The starting design is a 67-residue helical minibinder set against a putative glutaredoxin family protein from Gammaproteobacteria.

Target sequence: MIRIYGIASCDTCRKARQWLTSAGIEHAWIDLRTDGITRERLEQWREVLGDAALINKRSKTWRDFDTKQRQATEADPLPVLVDHPTLIKRPILETPTTTLAGFSAARYEAALAGAD

Starting binder: PPLPEGYYSEEDLRDELDERLEPLGFSTATIIRIKRRARRRLRRRGISLYAFLRSPDFDANVAALLA

Predicted complex (target, then binder):
């Protein structure tokens, strides 16, 4: 099962979803804000992606954090990401074999080659 | 404190626009319409997305795009 996670209004997420649909690739859409995200799922993504690829420190959410919030995230990011999904790099594409952060048609093509 | 304009990519600024609009209670369709209208107006007037996001009148400007 292929899943794409993000925020419905996000331009990059919409582009990724349109790309998947146009390519005829069956997928599920999960809205990080309204559907939520579990610590367990974030831990799986963290293992594949690493913190640098998973956490969006260029976001307004991160910039609005005070020192205490930033320190808490550095010490243990997963609870913070559960509470602040806009800190999660988006979209996240989850396939049976890999996880990608961000959208690139070339990367999606490579990851989904041979998908029926 | 905001970082200088050159620090941000276009993707960073578009993400920030989403983060500014979502707490205002609009539907997804409305947010997309606002972003479309904003892009046209900013292009027409030569105003950067950075300047739009930093305007103290941001909320009023968003409301005007829906009128």
């Amino acid at each position: 099962m292929i899943r794409i996670y993000g925020i419905a209004s996000c331009d990059t997420c919409r582009k990724a979803r349109q790309w998947l649909t146009s390519a005829g690739i069956e997928h599920a859409w999960i809205d990080l804000r309204t559907d939520g995200i579990t610590r367990e799922r974030l831990e799986q993504w963290r293992e594949v992606l690493g913190d640098a690829a998973l956490i969006n420190k260029r976001s307004k959410t991160w910039r609005d954090f005070d020192t205490k919030q930033r320190q808490a995230t550095e010490a243990d990011p997963l609870p913070v990401l559960v509470d602040h999904p806009t800190l999660i790099k988006r979209p996240i594409l989850e396939t049976p074999t890999t996880t990608l952060a961000g959208f690139s048609a070339a990367r999606y093509e490579a990851a989904l080659a041979g998908a029926d | 404190p905001p970082l200088p304009e050159g620090y941000y990519s276009e993707e960073d600024l578009r993400d920030e626009l989403d983060e500014r609009l979502e707490p205002l209670g609009f539907s997804t369709a409305t947010i997309i319409r606002i972003k479309r209208r904003a892009r046209r107006r900013l292009r027409r007037r030569g105003i950067s997305l950075y300047a739009f996001l930093r305007s103290p009148d941001f909320d009023a400007n968003v409301a005007a795009l829906l009128a």

None of these binders has been made or assayed; all structures and binding outcomes are computed.

The binder's first helix presents an acidic face to basic target residues. Binder Asp12, Asp15, Glu16 and Glu22 form salt bridges with target Arg58, Arg90, Arg63 and Arg33, respectively, while binder Glu19 hydrogen-bonds to the backbone of target Lys60 and Thr61. In the preceding loop, binder Tyr7 and Tyr8 rest against target Arg58 and Arg63. The second helix covers target Ala8, Ser9, Asp11 and Arg14.

Each variant is built from the baseline, meaning the best design so far. Residues belong to the binder unless labelled as the target's.

## Variant 1

In p.Glu22Tyr/p.Ile32Trp/p.Lys35Tyr, aromatic residues replace Glu22, which engages target Ser9 and Arg33; Ile32, which touches target Arg14; and Lys35, which bonds to target Ser9 and Asp11. The predicted stability of the complex is about unchanged, and the baseline stays.

Tyr22 lies against target Arg33 and Trp32 against target Ser9 and Asp11, while Tyr35 finds no lasting partner. Asp18 takes up polar contacts with target Ser9 and Arg33, possibly offsetting the losses.

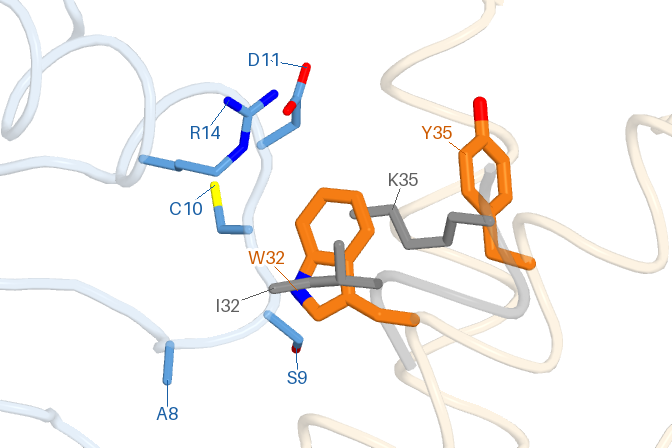
Replacements p.Ile32Trp/p.Lys35Tyr near target Ser9, Asp11 and Arg14, with old side chains gray, new ones orange and target residues blue. Each close-up shows one of several predicted models, with close polar atoms joined by dashes; the discussion ignores those that don't recur across predictions.

## Variant 2

The replacement p.Asp12Gly removes the side chain paired with target Arg58. This variant is predicted to be a weaker binder than the baseline. It cannot be placed reliably on the target; both the missing charge and glycine's tendency to loosen helices may contribute.

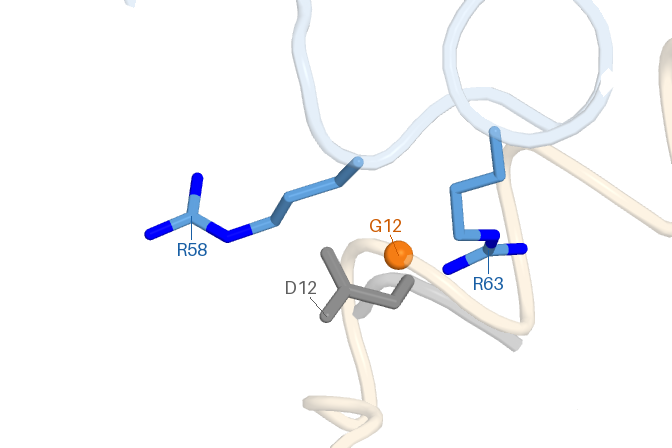
Replacement p.Asp12Gly with target Arg58 and Arg63.

## Variant 3

The replacement p.Asp18Thr alters a residue that only grazes target Ser9, Cys10, Asp11 and Arg90. It strengthens predicted binding and is carried forward.

Thr18 settles against target Cys10, and Glu22 gains contact with target Ile7. A small, neutral side chain with a methyl group may fit more comfortably here than a carboxylate.

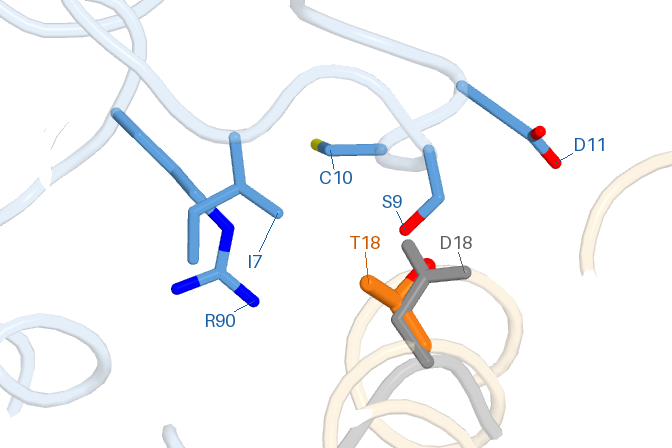
Replacement p.Asp18Thr with target Ser9, Cys10, Asp11 and Arg90.

## Variant 4

The p.Glu16Tyr variant changes a glutamate that touches target Lys60 and pairs with target Arg63. Compared with the baseline, it is modelled as the weaker binder. Its placement is uncertain, but tyrosine cannot supply the salt bridge, which probably matters between two basic residues.

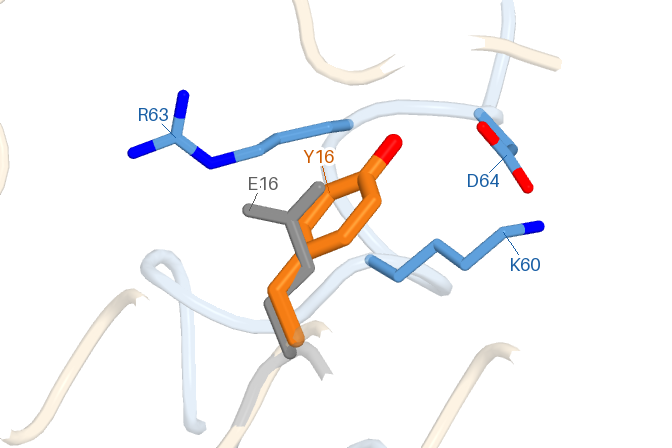
Replacement p.Glu16Tyr with target Lys60, Arg63 and Asp64.

## Variant 5

The replacements p.Glu11Gln/p.Arg20Lys/p.Glu22Asp affect, in order, a hydrogen bond to target Thr12, contact with target Lys60, and contacts with target Ile7, Ser9 and Arg33. Computed target engagement is greatly reduced.

No dependable arrangement emerges. The shorter Asp22 may fail to reach its partners, although no single replacement can be blamed.

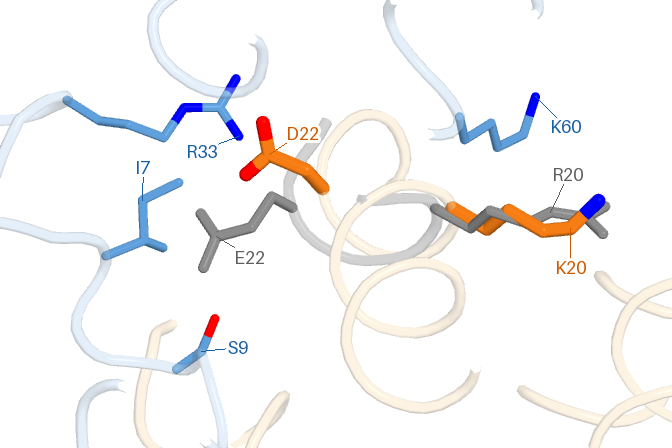
Replacements p.Arg20Lys/p.Glu22Asp overlaid on the earlier pose, with target Ile7, Ser9, Arg33 and Lys60.

## Variant 6

The replacement p.Tyr8Asp exchanges a loop tyrosine that lies along target Arg63 and hydrogen-bonds to it. The prediction is for much weaker binding than the baseline. The new contacts are unresolved, but the result suggests that a complementary charge cannot substitute for the ring's reach and surface.

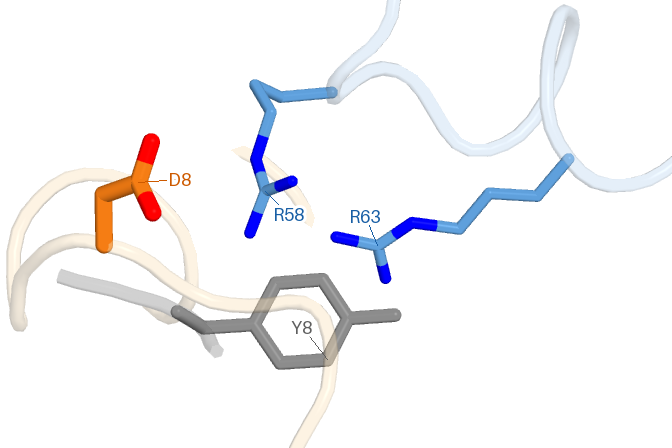
Replacement p.Tyr8Asp with target Arg58 and Arg63.

## Variant 7

In p.Tyr8Glu/p.Asp12Tyr/p.Arg39Phe, the original residues respectively contact target Arg63, pair with target Arg58 and brush target Asp11. Together the replacements destabilize the predicted complex.

The binder has no well-defined position. Losing Tyr8 and Asp12 is a plausible cause, since replacing either alone is also unfavorable.

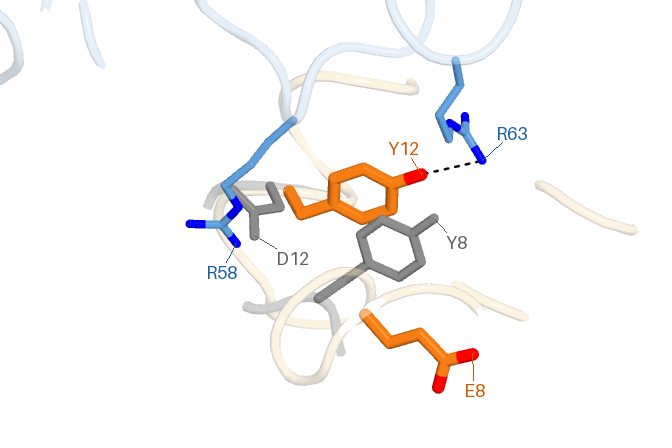
Replacements p.Tyr8Glu/p.Asp12Tyr with target Arg58 and Arg63.

## Variant 8

The set p.Glu16Asp/p.Glu22Met/p.Ile32Glu shortens the acid paired with target Arg63, removes the one paired with target Arg33, and charges the residue touching target Arg14. This variant is expected to be a far weaker binder. Without a trustworthy pose, the contacts cannot identify the cause.

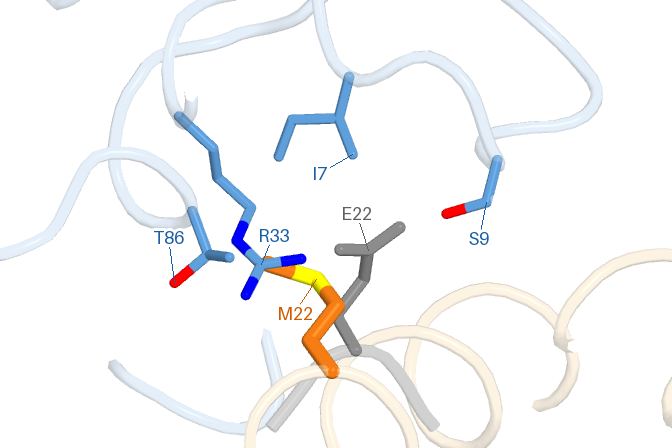
Replacement p.Glu22Met with target Ile7, Ser9, Arg33 and Thr86.

## Variant 9

In p.Tyr7Phe/p.Thr18Asp/p.Arg54Gln, the outgoing residues sit beside target Arg58, Cys10 and Arg63, respectively. The combination weakens predicted binding.

Phe7 keeps the backbone hydrogen bond to target Arg58 but loses the packing, and Tyr8 no longer rests on target Arg63. Asp18 trades target Cys10 for a salt bridge with target Arg90, while Gln54 has no stable contact. Lost packing may outweigh the improved charge matching.

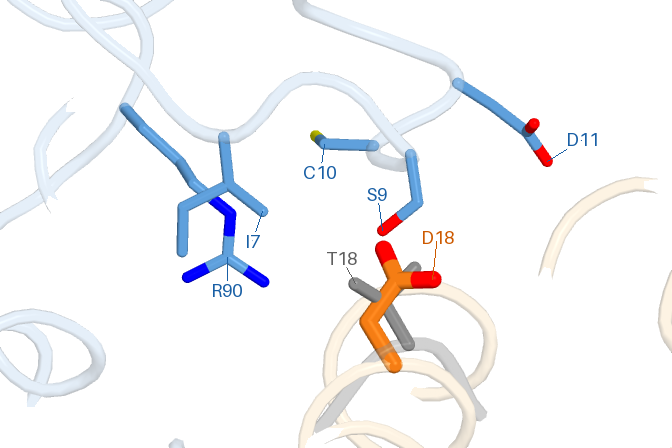
Replacement p.Thr18Asp with target Ser9, Cys10, Asp11 and Arg90.

## Variant 10

The p.Asp15Tyr variant replaces the salt-bridge partner of target Arg90. It is predicted to bind more weakly than the baseline. Its geometry is uncertain, though a bulky neutral ring is probably a poor substitute for a compact acid here.

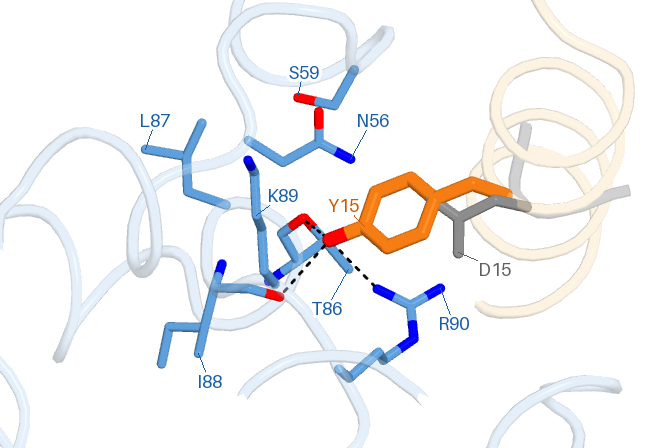
Replacement p.Asp15Tyr with target Asn56, Ser59 and Thr86 through Arg90.

## Variant 11

The set p.Tyr7Trp/p.Glu19Met/p.Glu22Asn enlarges the ring beside target Arg58 and removes two acids, one bonded to target Lys60 and Thr61, the other to target Ser9 and Arg33. Modelled engagement falls sharply.

No reliable pose results. Methionine cannot reproduce the hydrogen bonds of Glu19, a likely contribution that this variant does not isolate.

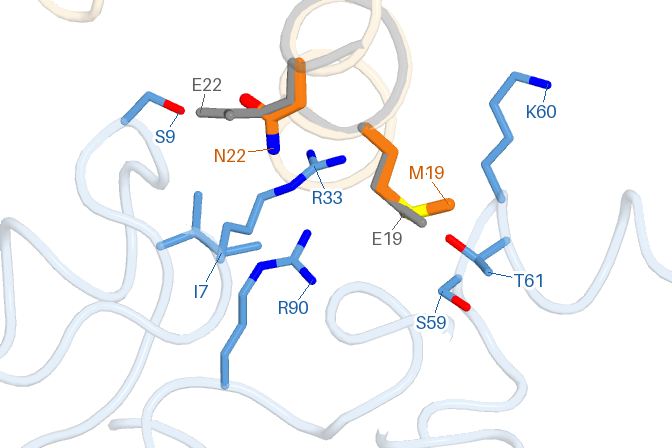
Replacements p.Glu19Met/p.Glu22Asn overlaid on the earlier pose, with target Ser9, Arg33, Lys60 and Thr61.

## Variant 12

The replacements p.Thr18Asn/p.Glu22Tyr/p.Ile32Tyr change residues whose partners include target Cys10, Arg33 and Arg14, respectively. Binding is computed to be much weaker.

The interface is undefined and offers no explanation. Tyr22 is tolerated in variant 1, which points toward the other replacements or the combination.

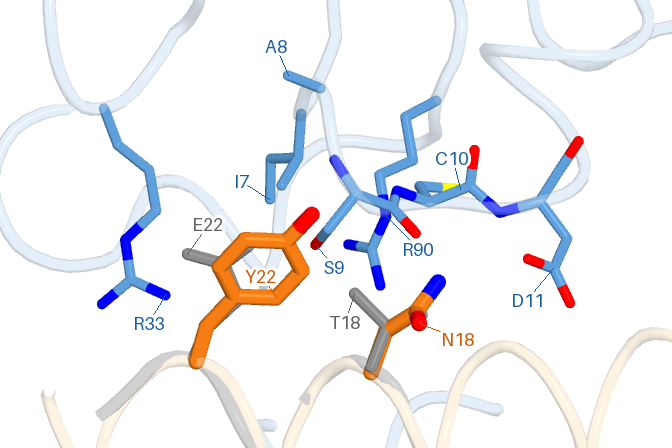
Replacements p.Thr18Asn/p.Glu22Tyr overlaid on the earlier pose, with target Ile7, Ser9, Cys10 and Arg33.

## Variant 13

The replacement p.Glu19Gln neutralizes a residue nestled against target Ser59, Lys60 and Thr86. Glu19 hydrogen-bonds to the backbone of target Lys60 and Thr61, and to the latter's side chain. The change strongly destabilizes the predicted complex.

No convincing placement remains. Glutamine is nearly the same size, so the carboxylate itself seems to matter. It accepts hydrogen bonds through both oxygens, which suits the exposed backbone NH groups at the start of a target helix.

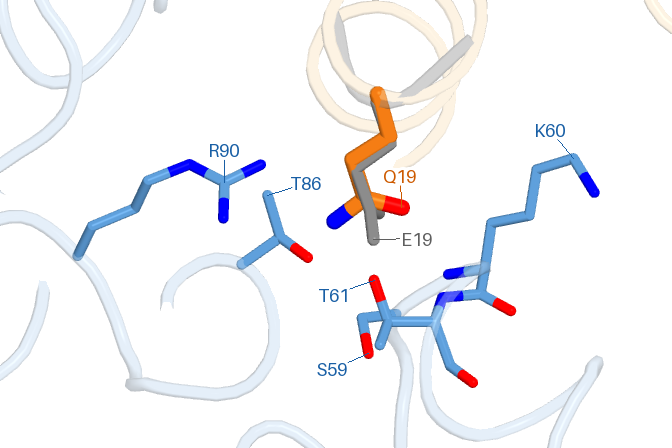
Replacement p.Glu19Gln overlaid on the earlier pose, with target Ser59, Lys60, Thr61 and Thr86.

## Variant 14

The replacement p.Arg20Met exchanges an arginine that lies against the likewise positive target Lys60. The variant is a stronger predicted binder and becomes the baseline.

Met20 still touches target Lys60, probably preserving the packing while relieving repulsion. Elsewhere, binder Arg14 gains a salt bridge with target Asp11, and Ile32 reaches target Ser9.

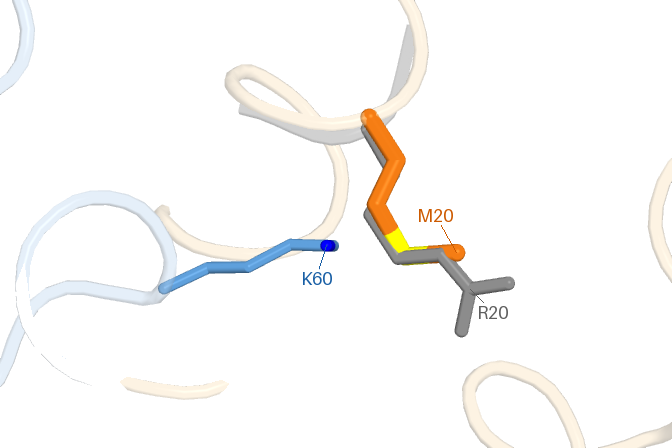
Replacement p.Arg20Met with target Lys60.

## Variant 15

The replacement p.Thr18Tyr enlarges a residue that now rests on target Ser9. It greatly weakens modelled binding.

The binder shifts, bringing Tyr18 against target Arg58. Glu22 loses its bonds to target Ser9 and Arg33, and Ile32 leaves target Arg14. The ring appears too large for the original site.

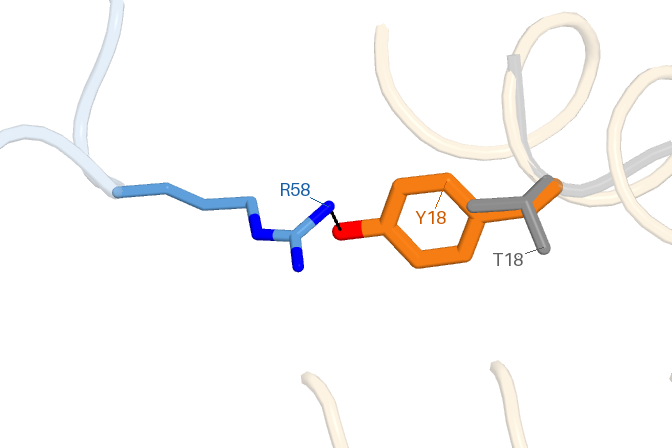
Replacement p.Thr18Tyr with target Arg58, the old binder overlaid on the new pose.

## Variant 16

The p.Thr28Asp variant changes a second-helix residue touching target Ala8 and Ser9. It is predicted to be by far the weaker binder. Asp28 retains contact with target Ala8 but sits near target Asp31, so repulsion between the acids is a likely cause.

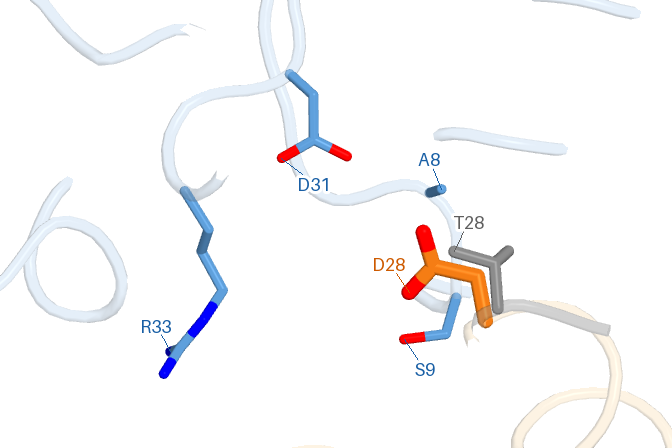
Replacement p.Thr28Asp with target Ala8, Ser9, Asp31 and Arg33.

## Variant 17

In p.Tyr8Glu/p.Glu11Gly/p.Lys35Arg, the original residues hydrogen-bond to target Arg63, Thr12 and Ser9, respectively, and Lys35 also pairs with target Asp11. Predicted engagement is greatly reduced.

The binder cannot be positioned with confidence. An acid at position 8 again accompanies a loss, although Gly11 and Arg35 may also contribute.

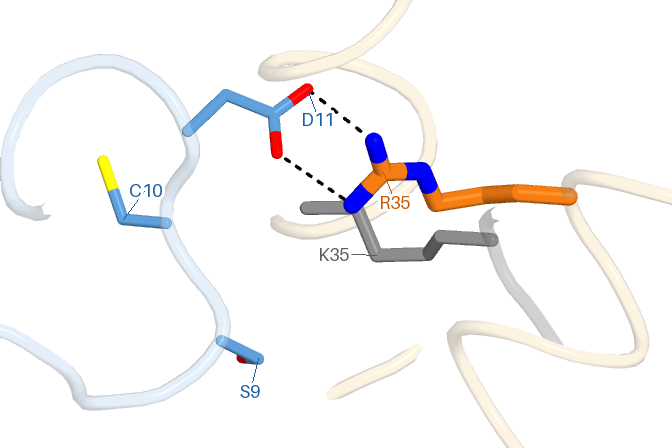
Replacement p.Lys35Arg with target Ser9, Cys10 and Asp11.

## Variant 18

The set p.Glu11Gln/p.Asp12Glu/p.Thr28Asp alters a hydrogen bond to target Thr12, a salt bridge with target Arg58, and packing against target Ala8 and Ser9. The computed result is much weaker binding. No clear pose is obtained, but Asp28, strongly unfavorable alone, could account for the decline.

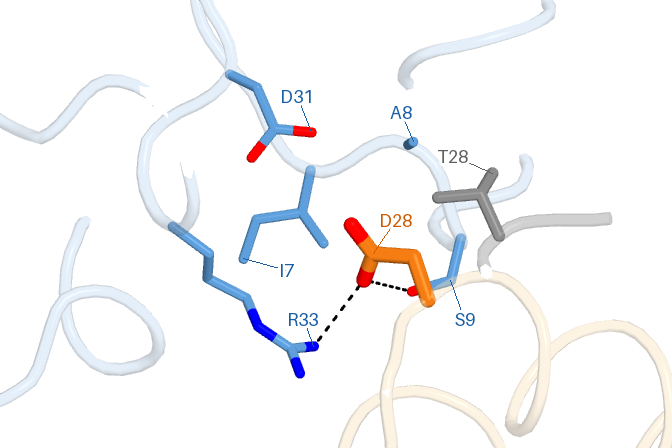
Replacement p.Thr28Asp with target Ile7, Ala8, Ser9 and Asp31.

## Variant 19

The set p.Tyr7Glu/p.Thr18Asp/p.Glu22Phe replaces Tyr7, which touches and hydrogen-bonds to target Arg58; Thr18, which rests on target Ser9; and Glu22, which engages target Ile7, Ser9 and Arg33. It strongly stabilizes the predicted complex, and all three replacements are kept.

Phe22 lies against target Ile7, Arg33 and Thr86, while Asp18 takes over hydrogen bonding to target Ser9. Glu7 retains the backbone bond to target Arg58. Leu3 gains contact with target Arg63, and Thr28 loses target Ser9.

Positions 18 and 22 may cooperate, with the ring covering nonpolar surface and the aspartate assuming the polar role. Asp18 fares worse when Glu22 is present one helical turn away, which fits this reading, but the individual contributions are not separated.

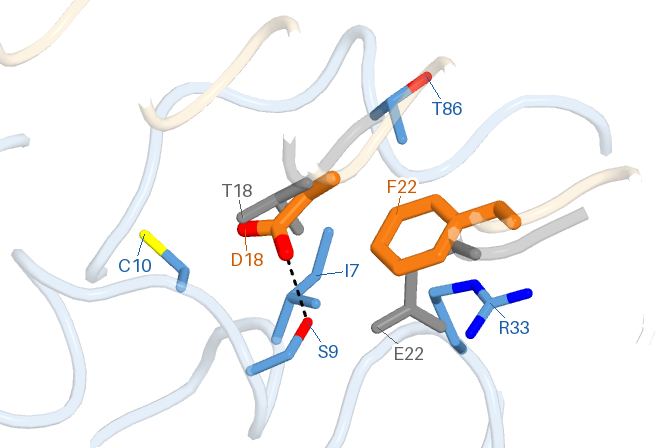
Replacements p.Thr18Asp/p.Glu22Phe with target Ile7, Ser9, Arg33 and Thr86.

## The resulting design

Variant 19 is the best design overall and is predicted to bind far better than the start. Because position 18 returns to aspartate, its net changes are p.Tyr7Glu/p.Arg20Met/p.Glu22Phe.

Final binder: PPLPEGEYSEEDLRDELDEMLFPLGFSTATIIRIKRRARRRLRRRGISLYAFLRSPDFDANVAALLA

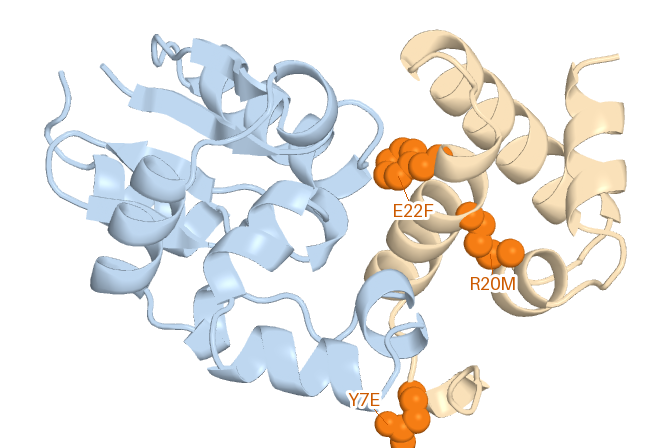
The final complex, with the target pale blue, the binder pale orange and side chains that differ from the start as orange spheres.

The predictions favor an acidic first helix facing the target's basic surface. The clearest requirement is Glu19 at the backbone of target Lys60 and Thr61, where even glutamine is costly. Asp12, Asp15 and Glu16 support it by pairing with target Arg58, Arg90 and Arg63.

Other positions favor neutral packing: tyrosine at 8 against target Arg63, methionine at 20 against target Lys60, and threonine at 28 against target Ala8. Position 18 suits a small side chain, threonine alongside Glu22 or aspartate in the best combination, which includes Glu7 and Phe22. Ile32 and Lys35 retain contacts around target Ser9, Asp11 and Arg14, though neither is varied alone.

The predictions disfavor removing the acids at 12, 15, 16 or 19, introducing aspartate at 8 or 28, placing a bulky ring at 18, and leaving a positive charge at 20 beside target Lys60.